A tryptophan on a strand is the landmark of this site on a bacterial DUF5615 family PIN-like protein. The site also takes in a basic helical patch, a short loop and a helix that mixes glutamates with hydrophobic side chains.

Target sequence: MKILLDHNLDRRLKNSLSDFECWTTQEMGWSNAQNGELLSLAEVEGFAVLLTADANIKAQQNLSGRLISVLVLRALNNRLVTHIEMLEDVRSELSKIRKGEVVEIFHR

Starting antibody Fv: VH: EVQLQQSGAELVKPGASVKLSCTASGFIFKYLWLHWVKQRPEQGLEWIGRIDTSDGDTKYDPKFQGKATITADTSSNAAYLQLSSLTSEDTAVYFCARLLGFPSYWGQGTLVTVSS VL: DIVLTQSPASLAVSLGQRATISCRASESLDDDDGDNVHWYQQKPGQPPKLLIYRVSNLESGIPTRFSGSGSRTDFTLTINPVEADDVATYYCQQSNEDFAAFGGGTKLEIK

A model of the two together, with the target as the first chain:
Amino acid sequence: MKILLDHNLDRRLKNSLSDFECWTTQEMGWSNAQNGELLSLAEVEGFAVLLTADANIKAQQNLSGRLISVLVLRALNNRLVTHIEMLEDVRSELSKIRKGEVVEIFHR
Amino acid sequence: EVQLQQSGAELVKPGASVKLSCTASGFIFKYLWLHWVKQRPEQGLEWIGRIDTSDGDTKYDPKFQGKATITADTSSNAAYLQLSSLTSEDTAVYFCARLLGFPSYWGQGTLVTVSS
Amino acid sequence: DIVLTQSPASLAVSLGQRATISCRASESLDDDDGDNVHWYQQKPGQPPKLLIYRVSNLESGIPTRFSGSGSRTDFTLTINPVEADDVATYYCQQSNEDFAAFGGGTKLEIK
């Protein structure tokens, strides 16, 4: 499963997801791409999931018919340590996420 | 099909300039980072620089500053390498390539020969 | 500036034996870009061809006798067993948003 880390995530989060083929938007040269364009780029390159902290993506994007899914990290802050604490829930959702789905994971 | 197609061979005189092209097909060009790589006869690969097609941002190896100018044209899905003040040291094959992201893609190369 | 140093510069190996090519980076590669080390094969008159991406991942269509390993500043391409078709020059490469770097190349010959 190929996973793309959005540019609103700490790049080092990739190191805690080594069990997946994980790429950052920076590694792909997509740091300036916005949500709709980013999803299209990621689909063409065979990414299955976009991992993001953008809480607005569910309201702004229609993923119906897309081959890529979105997993949204919802937390009080977006620090690396906070997102690392969410990774067991991320792995659980990745095992069951479906094409074109937007799933939110909450940290408390 | 994904392809980087380069312009044909050039025979040029010392002191002239040359502009090489690299046309991308099968890519979403607006976020395609294109690199240029020099290879002199029987020598290794030398990175020249790259362009981010989303905003036109360029970076160069210091030894090509002033020698090379990289541009892109989104309306033609092409990137360009201009080499100025040519000398015999500029005789080489020039590749365009996608080196960020996966998979990598290389153009076929353009031979530039600088001859008096 | 990251400098990639390949060794050896040339290598002669008997058919069926193992070839090992080393790539050393001047700075550690274990930050954000640590696993963006790739290996290419180049035959005369051709562009480089991707063999291994991100240290150890075999590109589609590349024989399993090619493998890659390493971490931090030390990376290795292994060809085992060497076949006649493997006569070529091999390059390691690393890049990020600001640059790309290539090793100096290793010419592989059959002994």
């Amino acid at each position: 499963m190929k996973i793309l880390l959005d540019h609103n995530l700490d790049r080092r989060l990739k190191n805690s997801l080594s069990d997946f083929e994980c790429w950052t938007t920076q590694e792909m040269g997509w740091s300036n791409a916005q949500n709709g364009e980013l999803l299209s780029l990621a689909e063409v390159e065979g990414f299955a999931v976009l991992l993001t902290a953008d809480a607005n993506i569910k309201a702004q994007q229609n993923l119906s018919g897309r081959l890529i899914s979105v997993l949204v990290l919802r937390a009080l802050n977006n620090r690396l340590v906070t997102h690392i604490e969410m990774l067991e829930d991320v792995r659980s959702e990745l095992s069951k996420i479906r094409k074109g789905e937007v799933v939110e994971i909450f940290h408390r | 099909e994904v392809q980087l197609q380069q312009s044909g061979a050039e025979l040029v005189k010392p002191g002239a300039s040359v502009k090489l092209s690299c046309t991308a097909s099968g890519f979403i060009f607006k976020y395609l980072w294109l690199h240029w790589v020099k290879q002199r006869p029987e020598q290794g690969l030398e990175w020249i620089g790259r362009i981010d097609t989303s905003d036109g941002d360029t970076k160069y190896d210091p030894k090509f500053q002033g020698k090379a100018t990289i541009t892109a044209d989104t309306s033609s899905n092409a990137a360009y390498l201009q080499l100025s003040s040519l000398t015999s040291e500029d005789t080489a094959v020039y590749f365009c390539a996608r080196l960020l992201g996966f998979p990598s893609y290389w153009g076929q190369g353009t031979l530039v020969t600088v001859s008096s | 500036d990251i400098v990639l140093t390949q060794s050896p510069a040339s290598l002669a190996v008997s058919l069926g034996q193992r070839a090992t090519i080393s790539c050393r980076a001047s700075e550690s590669l274990d930050d954000d870009d640590g696993d963006n080390v790739h290996w290419y094969q180049q035959k005369p008159g051709q562009p480089p061809k991707l063999l291994i991406y991100r240290v150890s991942n075999l590109e589609s269509g590349i024989p399993t006798r090619f493998s890659g390993s390493g971490s931090r500043t030390d990376f290795t391409l292994t060809i085992n067993p060497v076949e006649a078709d493997d006569v070529a020059t091999y390059y390691c490469q690393q890049s990020n948003e600001d640059f790309a770097a290539f090793g100096g190349g290793t010419k592989l010959e059959i002994k």

All structures and outcomes here are predictions, with no affinity measurements behind them. Numbering is sequential along each chain. Binder residues are marked heavy or light, and all others belong to the target.

## Design 1: heavy 102

With heavy Phe102Leu, the binder is predicted to rank far below the starting design. The CDR-H3 phenylalanine rests against target Trp23, whereas the leucine variant yields no reliable model of the complex. A flat ring may suit the indole better than a branched chain, though there are no new contacts to confirm this.

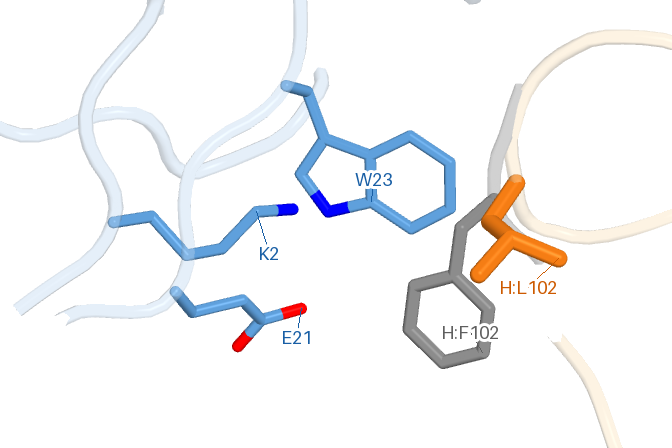
Heavy Phe102Leu is shown with the old side chain gray, the new one orange, and target Lys2, Glu21 and Trp23 blue. These views use one predicted model apiece and draw its polar contacts as dashes; the text follows the consensus of the predictions, so the two can differ.

## Design 2: heavy 98

If heavy Arg98Val is applied to the starting design, predicted binding drops sharply. The CDR-H3 arginine forms a salt bridge with target Glu45, which a short, neutral valine cannot replace. That is a plausible cause, but this variant cannot be placed on the target with confidence either.

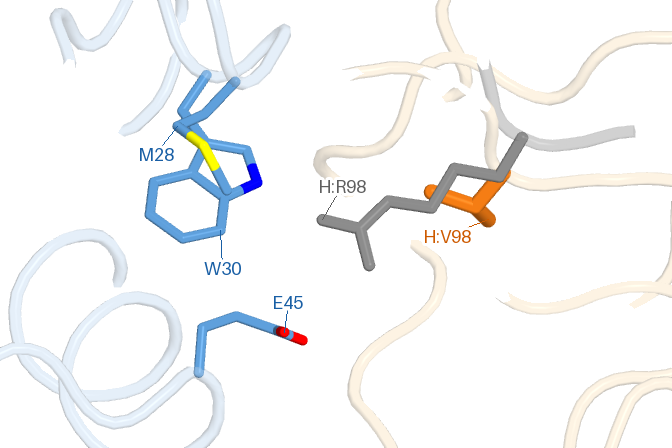
Heavy Arg98Val is shown with target Met28, Trp30 and Glu45.

## Design 3: light 32 and 98

The complex bearing light Asp32Phe/Asp98Glu is predicted to be tighter than the starting one. In CDR-L1, light Asp32 has a salt bridge with target Arg11 and a backbone hydrogen bond to Lys14. Phenylalanine gives up those bonds and lies against both Arg11 and Arg12, as aromatic rings often do with arginines. Light 98 has no lasting target contact before or after. Neither mutation is tested alone, and both carry forward.

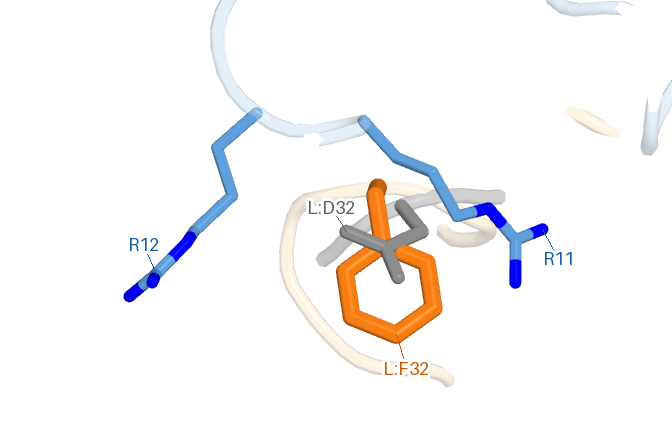
Light Asp32Phe is shown with target Arg11 and Arg12.

## Design 4: light 53

After light Tyr53Phe, the binder is expected to lose affinity relative to the best design so far. This framework ring stays against target Trp23, but removing its hydroxyl removes a hydrogen bond to Glu21. The polar tip appears useful in this setting, and tyrosine stays.

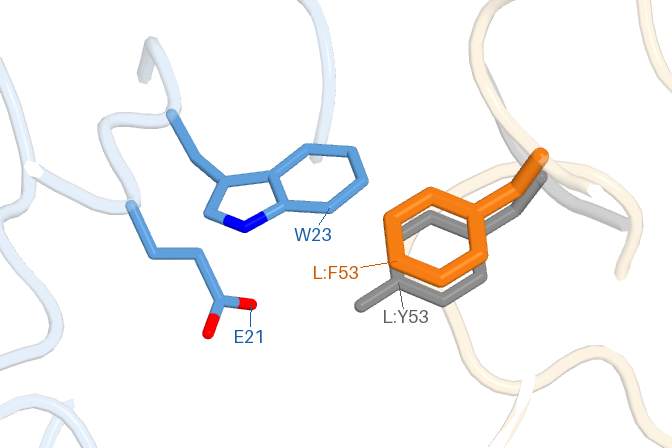
Light Tyr53Phe is shown with target Glu21 and Trp23.

## Design 5: heavy 31 and 54

In the heavy Tyr31Phe/Ser54Gly variant, modelled recognition of the target is poorer than in the best design so far. Phenylalanine keeps the tyrosine's contacts with target Ala33, Glu37 and Leu41, but loses the hydrogen bond to Glu37 and the contact with Asn32. Glycine drops the serine's hydrogen bond to Asn32. Elsewhere, light Tyr53 settles against Glu21 and light Glu97 loses its bond to Ser31. Either missing hydroxyl could explain the decline.

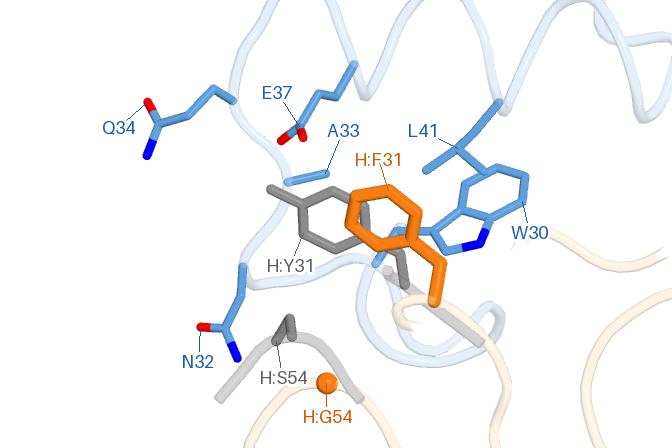
Heavy Tyr31Phe/Ser54Gly is shown with target residues including Asn32, Ala33, Glu37 and Leu41.

## Design 6: heavy 33

With heavy Trp33His, the binder is predicted to rank above the best design so far. Both side chains lie against target Gly29 and hydrogen bond to its backbone, and heavy Leu100 now also reaches Met28. The smaller CDR-H1 ring may preserve the bond while letting CDR-H3 seat more closely. The histidine carries forward.

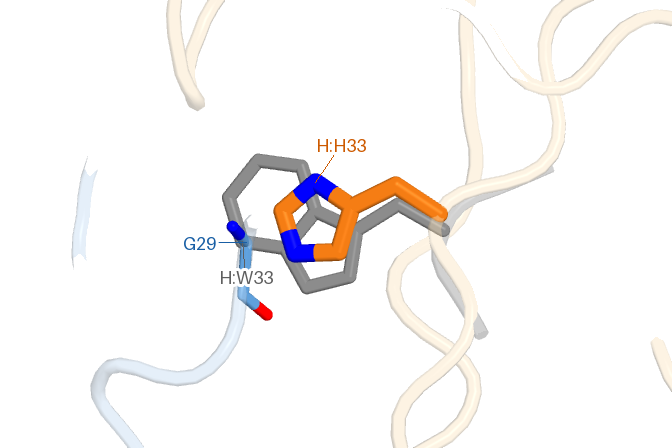
Heavy Trp33His is shown with target Gly29.

## Design 7: heavy 55 and 101

If heavy Asp55Ser/Gly101Trp is applied, computed binding falls far below that of the best design so far. Serine loses the aspartate's hydrogen bond to target Asn32. Tryptophan touches Met28 but forfeits the glycine's backbone-to-backbone bond with Glu27. The heavy His33 bond to Gly29, the heavy Leu100 contact with Met28 and the light Glu97 bond to Ser31 also vanish. Such widespread losses suggest that bulk displaces the binder, although the two mutations are not separated.

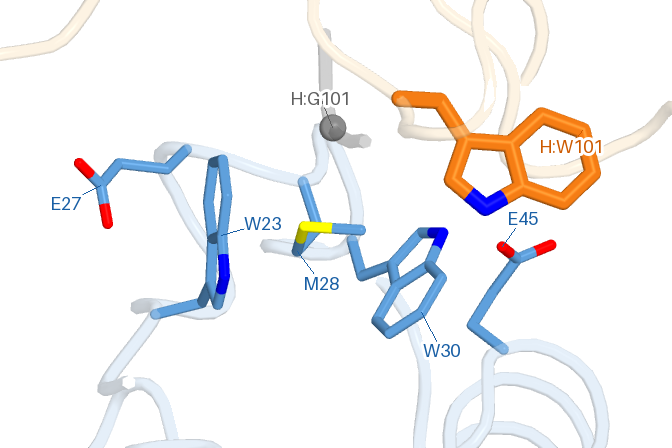
Heavy Gly101Trp is shown with target Trp23, Glu27, Met28, Trp30 and Glu45.

## Design 8: heavy 101 and light 53

The complex bearing heavy Gly101Tyr/light Tyr53Phe is predicted to be far looser than with the best design so far. Heavy Tyr101 meets target Trp23 and Met28, but the backbone bond to Glu27 goes, along with the bonds to Gly29 and Ser31. Light Phe53 remains against Trp23. The resemblance to design 7 points to crowding at heavy 101, though the light mutation is also unfavorable alone.

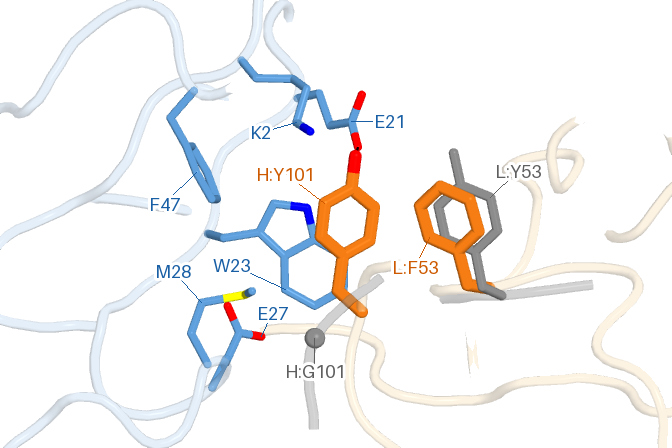
Heavy Gly101Tyr/light Tyr53Phe is shown with target residues including Glu21, Trp23, Glu27 and Met28.

## Design 9: heavy 98

After heavy Arg98Tyr, the binder shows a large predicted loss in affinity relative to the best design so far. Tyrosine only grazes target Glu45, where arginine forms a salt bridge. Heavy Phe102 gains contact with Lys2, but the bonds to Gly29 and Ser31 are lost. With both a small and a large neutral replacement faring badly, the positive charge probably matters.

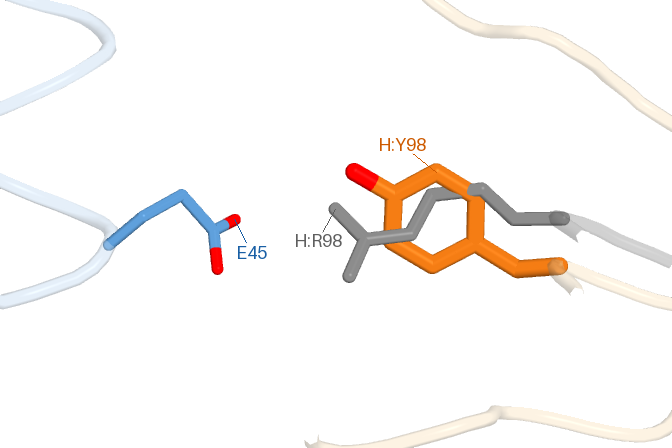
Heavy Arg98Tyr is shown with target Glu45.

## Design 10: heavy 102 and light 36

In the heavy Phe102Pro/light Asn36Tyr variant, predicted recognition is poorer than in the best design so far. Proline still touches target Trp23, and tyrosine stays against Glu27 without the asparagine's hydrogen bond. Light Arg54 gains a salt bridge with Glu27 and heavy Ile28 reaches Val44, while light Asp35 loses both its bridge to Lys14 and its unfavorable proximity to Glu27. These mixed changes single out neither mutation.

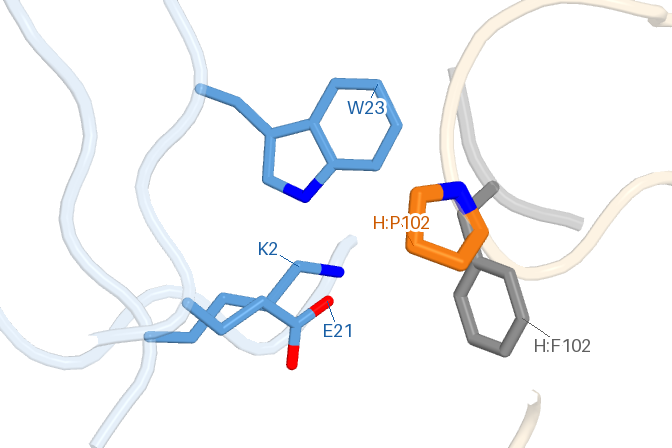
Heavy Phe102Pro is shown with target Lys2, Glu21 and Trp23.

## Design 11: heavy 102

With heavy Phe102His, the binder is predicted to rank above the best design so far. Histidine lies against target Trp23 as phenylalanine does, so the contacts do not explain the gain. A flat but more polar ring may better suit a tryptophan with charged neighbors such as Lys2. This mutation carries forward.

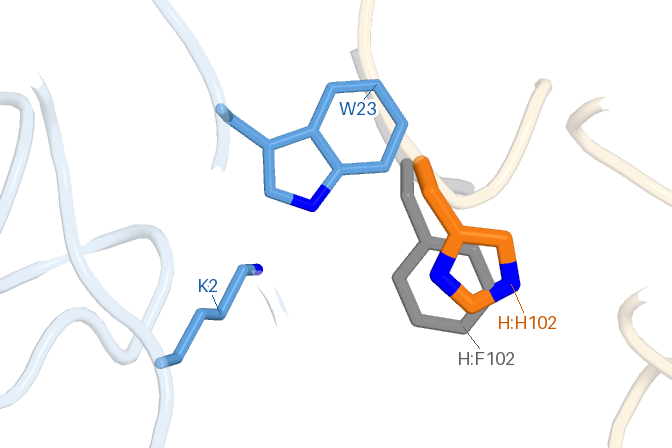
Heavy Phe102His is shown with target Lys2 and Trp23.

## Design 12: heavy 101 and light 32

If heavy Gly101Tyr/light Phe32Asp is applied to the best design so far, binding is expected to fall steeply. Tyrosine presses against target Trp23 and Glu27 without the glycine's backbone bond. Light Asp32 touches Arg12 in place of Arg11 and Lys14. Light Glu97 gains a salt bridge with Arg11, but heavy His33 loses its bond to Gly29 and light Asp35 parts from Lys14 and Glu27. Bulk at heavy 101 is again the suspect.

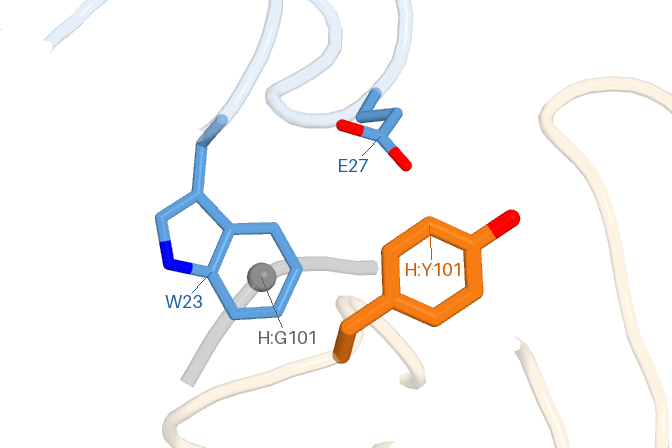
Heavy Gly101Tyr is shown with target Trp23 and Glu27, with the old binder laid onto the new pose.

## Design 13: heavy 31 and light 97

The complex bearing heavy Tyr31Leu/light Glu97Arg is modelled as far looser than with the best design so far. Leucine still touches target Ala33, Glu37 and Leu41, but loses Asn32 and the hydrogen bond to Glu37. Arginine gives up the glutamate's contact with Gln26 and bond to Ser31, and puts positive charge near Arg11.

Light Tyr53 gains a bond to Glu21, while heavy His33 and heavy Asp55 lose their hydrogen bonds and light Asn36 fits less closely against Glu27. Repulsion and lost polar contacts may both contribute.

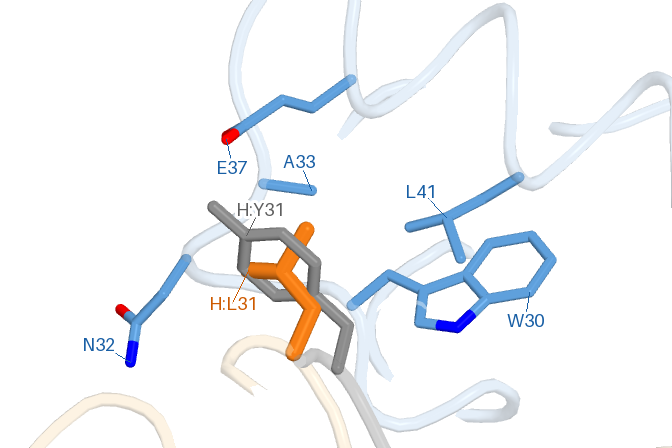
Heavy Tyr31Leu is shown with target Trp30, Asn32, Ala33, Glu37 and Leu41.

## Design 14: light 31

After light Asp31Tyr, predicted affinity is about level with the best design so far. The aspartate only brushes target Asn15, and tyrosine finds no steady partner, suggesting a peripheral position. Heavy Asp52 gains a hydrogen bond to Asn32 and light Glu97 touches Gly29, without evident benefit. The mutation is not kept.

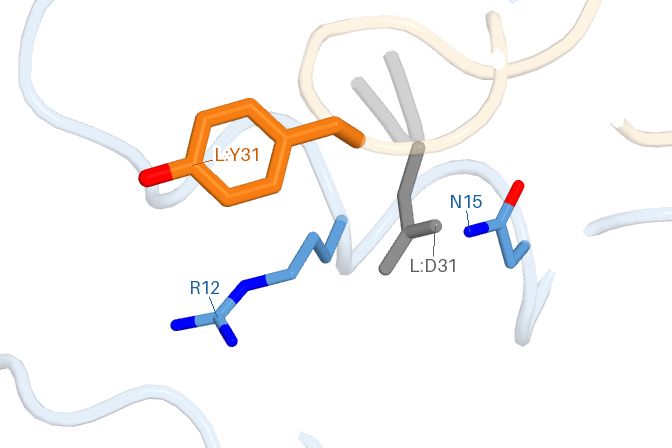
Light Asp31Tyr is shown with target Arg12 and Asn15.

## Design 15: light 32 and 34

In the light Phe32Asp/Gly34Ser variant, computed recognition roughly equals that of the best design so far. By now, light Phe32 rests against target Arg11 and bonds through its backbone to Lys14. Aspartate merely skims these residues and Arg12, and light 34 has no steady contact in either form. The Asn32 and Gly29 contacts gained in design 14 reappear and may compensate. Neither mutation is kept, but the phenylalanine looks dispensable here.

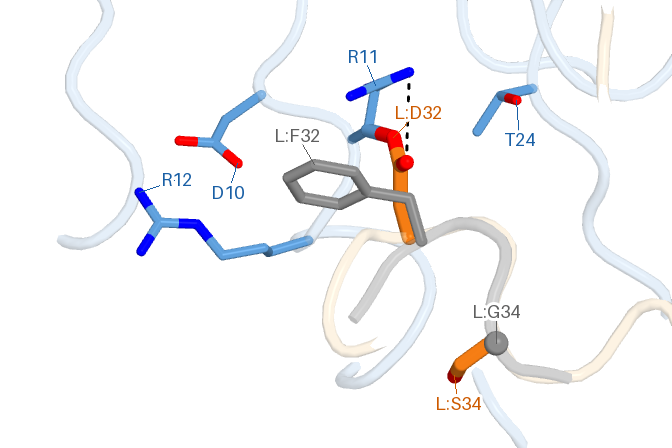
Light Phe32Asp/Gly34Ser is shown with target Asp10, Arg11, Arg12 and Thr24.

## Design 16: heavy 102

With heavy His102Ser, the binder is predicted to rank below the best design so far. Serine still touches target Trp23, but neighboring heavy Gly101 loses its backbone bond to Glu27. The ring may help hold CDR-H3 in position as well as cover the indole, and histidine stays.

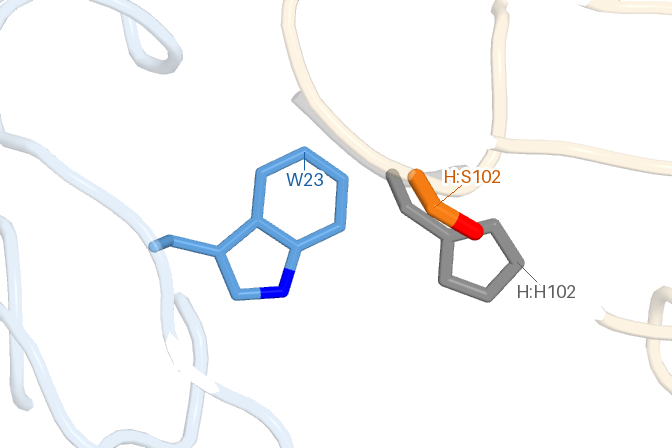
Heavy His102Ser is shown with target Trp23.

## What the predictions favor

Design 11 is the best overall and is predicted to rank far above the start. It carries heavy Trp33His/Phe102His and light Asp32Phe/Asp98Glu, and its interface is modelled with confidence.

Final sequence: VH: EVQLQQSGAELVKPGASVKLSCTASGFIFKYLHLHWVKQRPEQGLEWIGRIDTSDGDTKYDPKFQGKATITADTSSNAAYLQLSSLTSEDTAVYFCARLLGHPSYWGQGTLVTVSS VL: DIVLTQSPASLAVSLGQRATISCRASESLDDFDGDNVHWYQQKPGQPPKLLIYRVSNLESGIPTRFSGSGSRTDFTLTINPVEADDVATYYCQQSNEEFAAFGGGTKLEIK

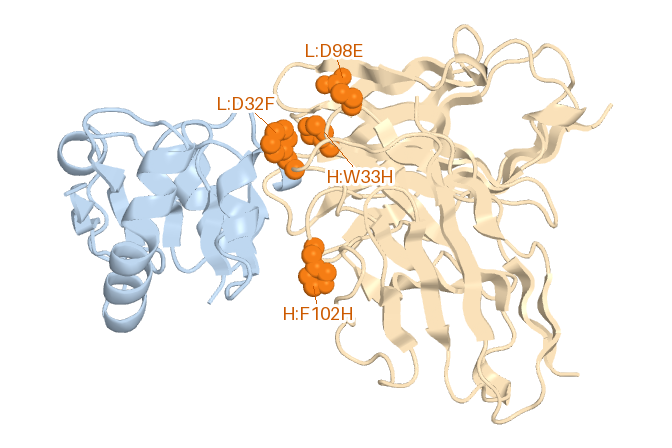
The whole final complex is shown with the target pale blue, the binder pale orange and the side chains that differ from the start as orange spheres.

The predictions favor a CDR-H3 with arginine at heavy 98 for target Glu45, glycine at heavy 101 for the Glu27 backbone, and an aromatic ring at heavy 102 for Trp23, where histidine does best among those tried. Histidine is also preferred to tryptophan at heavy 33, against Gly29.

Around this core, they favor tyrosine at light 53 beside Trp23 and Glu21. Paired mutations give less certain support to heavy Tyr31 against Glu37 and Leu41, heavy Ser54 and heavy Asp55 at Asn32, light Asn36 at Glu27 and light Glu97 at Ser31. Light 31, 32 and 34 appear more tolerant.

The changes to avoid, on this computed evidence, are neutral residues at heavy 98, bulky rings at heavy 101, nonaromatic residues at heavy 102 and probably positive charge near Arg11. The favored binder fits closely along Glu27 to Asn32 and keeps its hydrogen bonds there.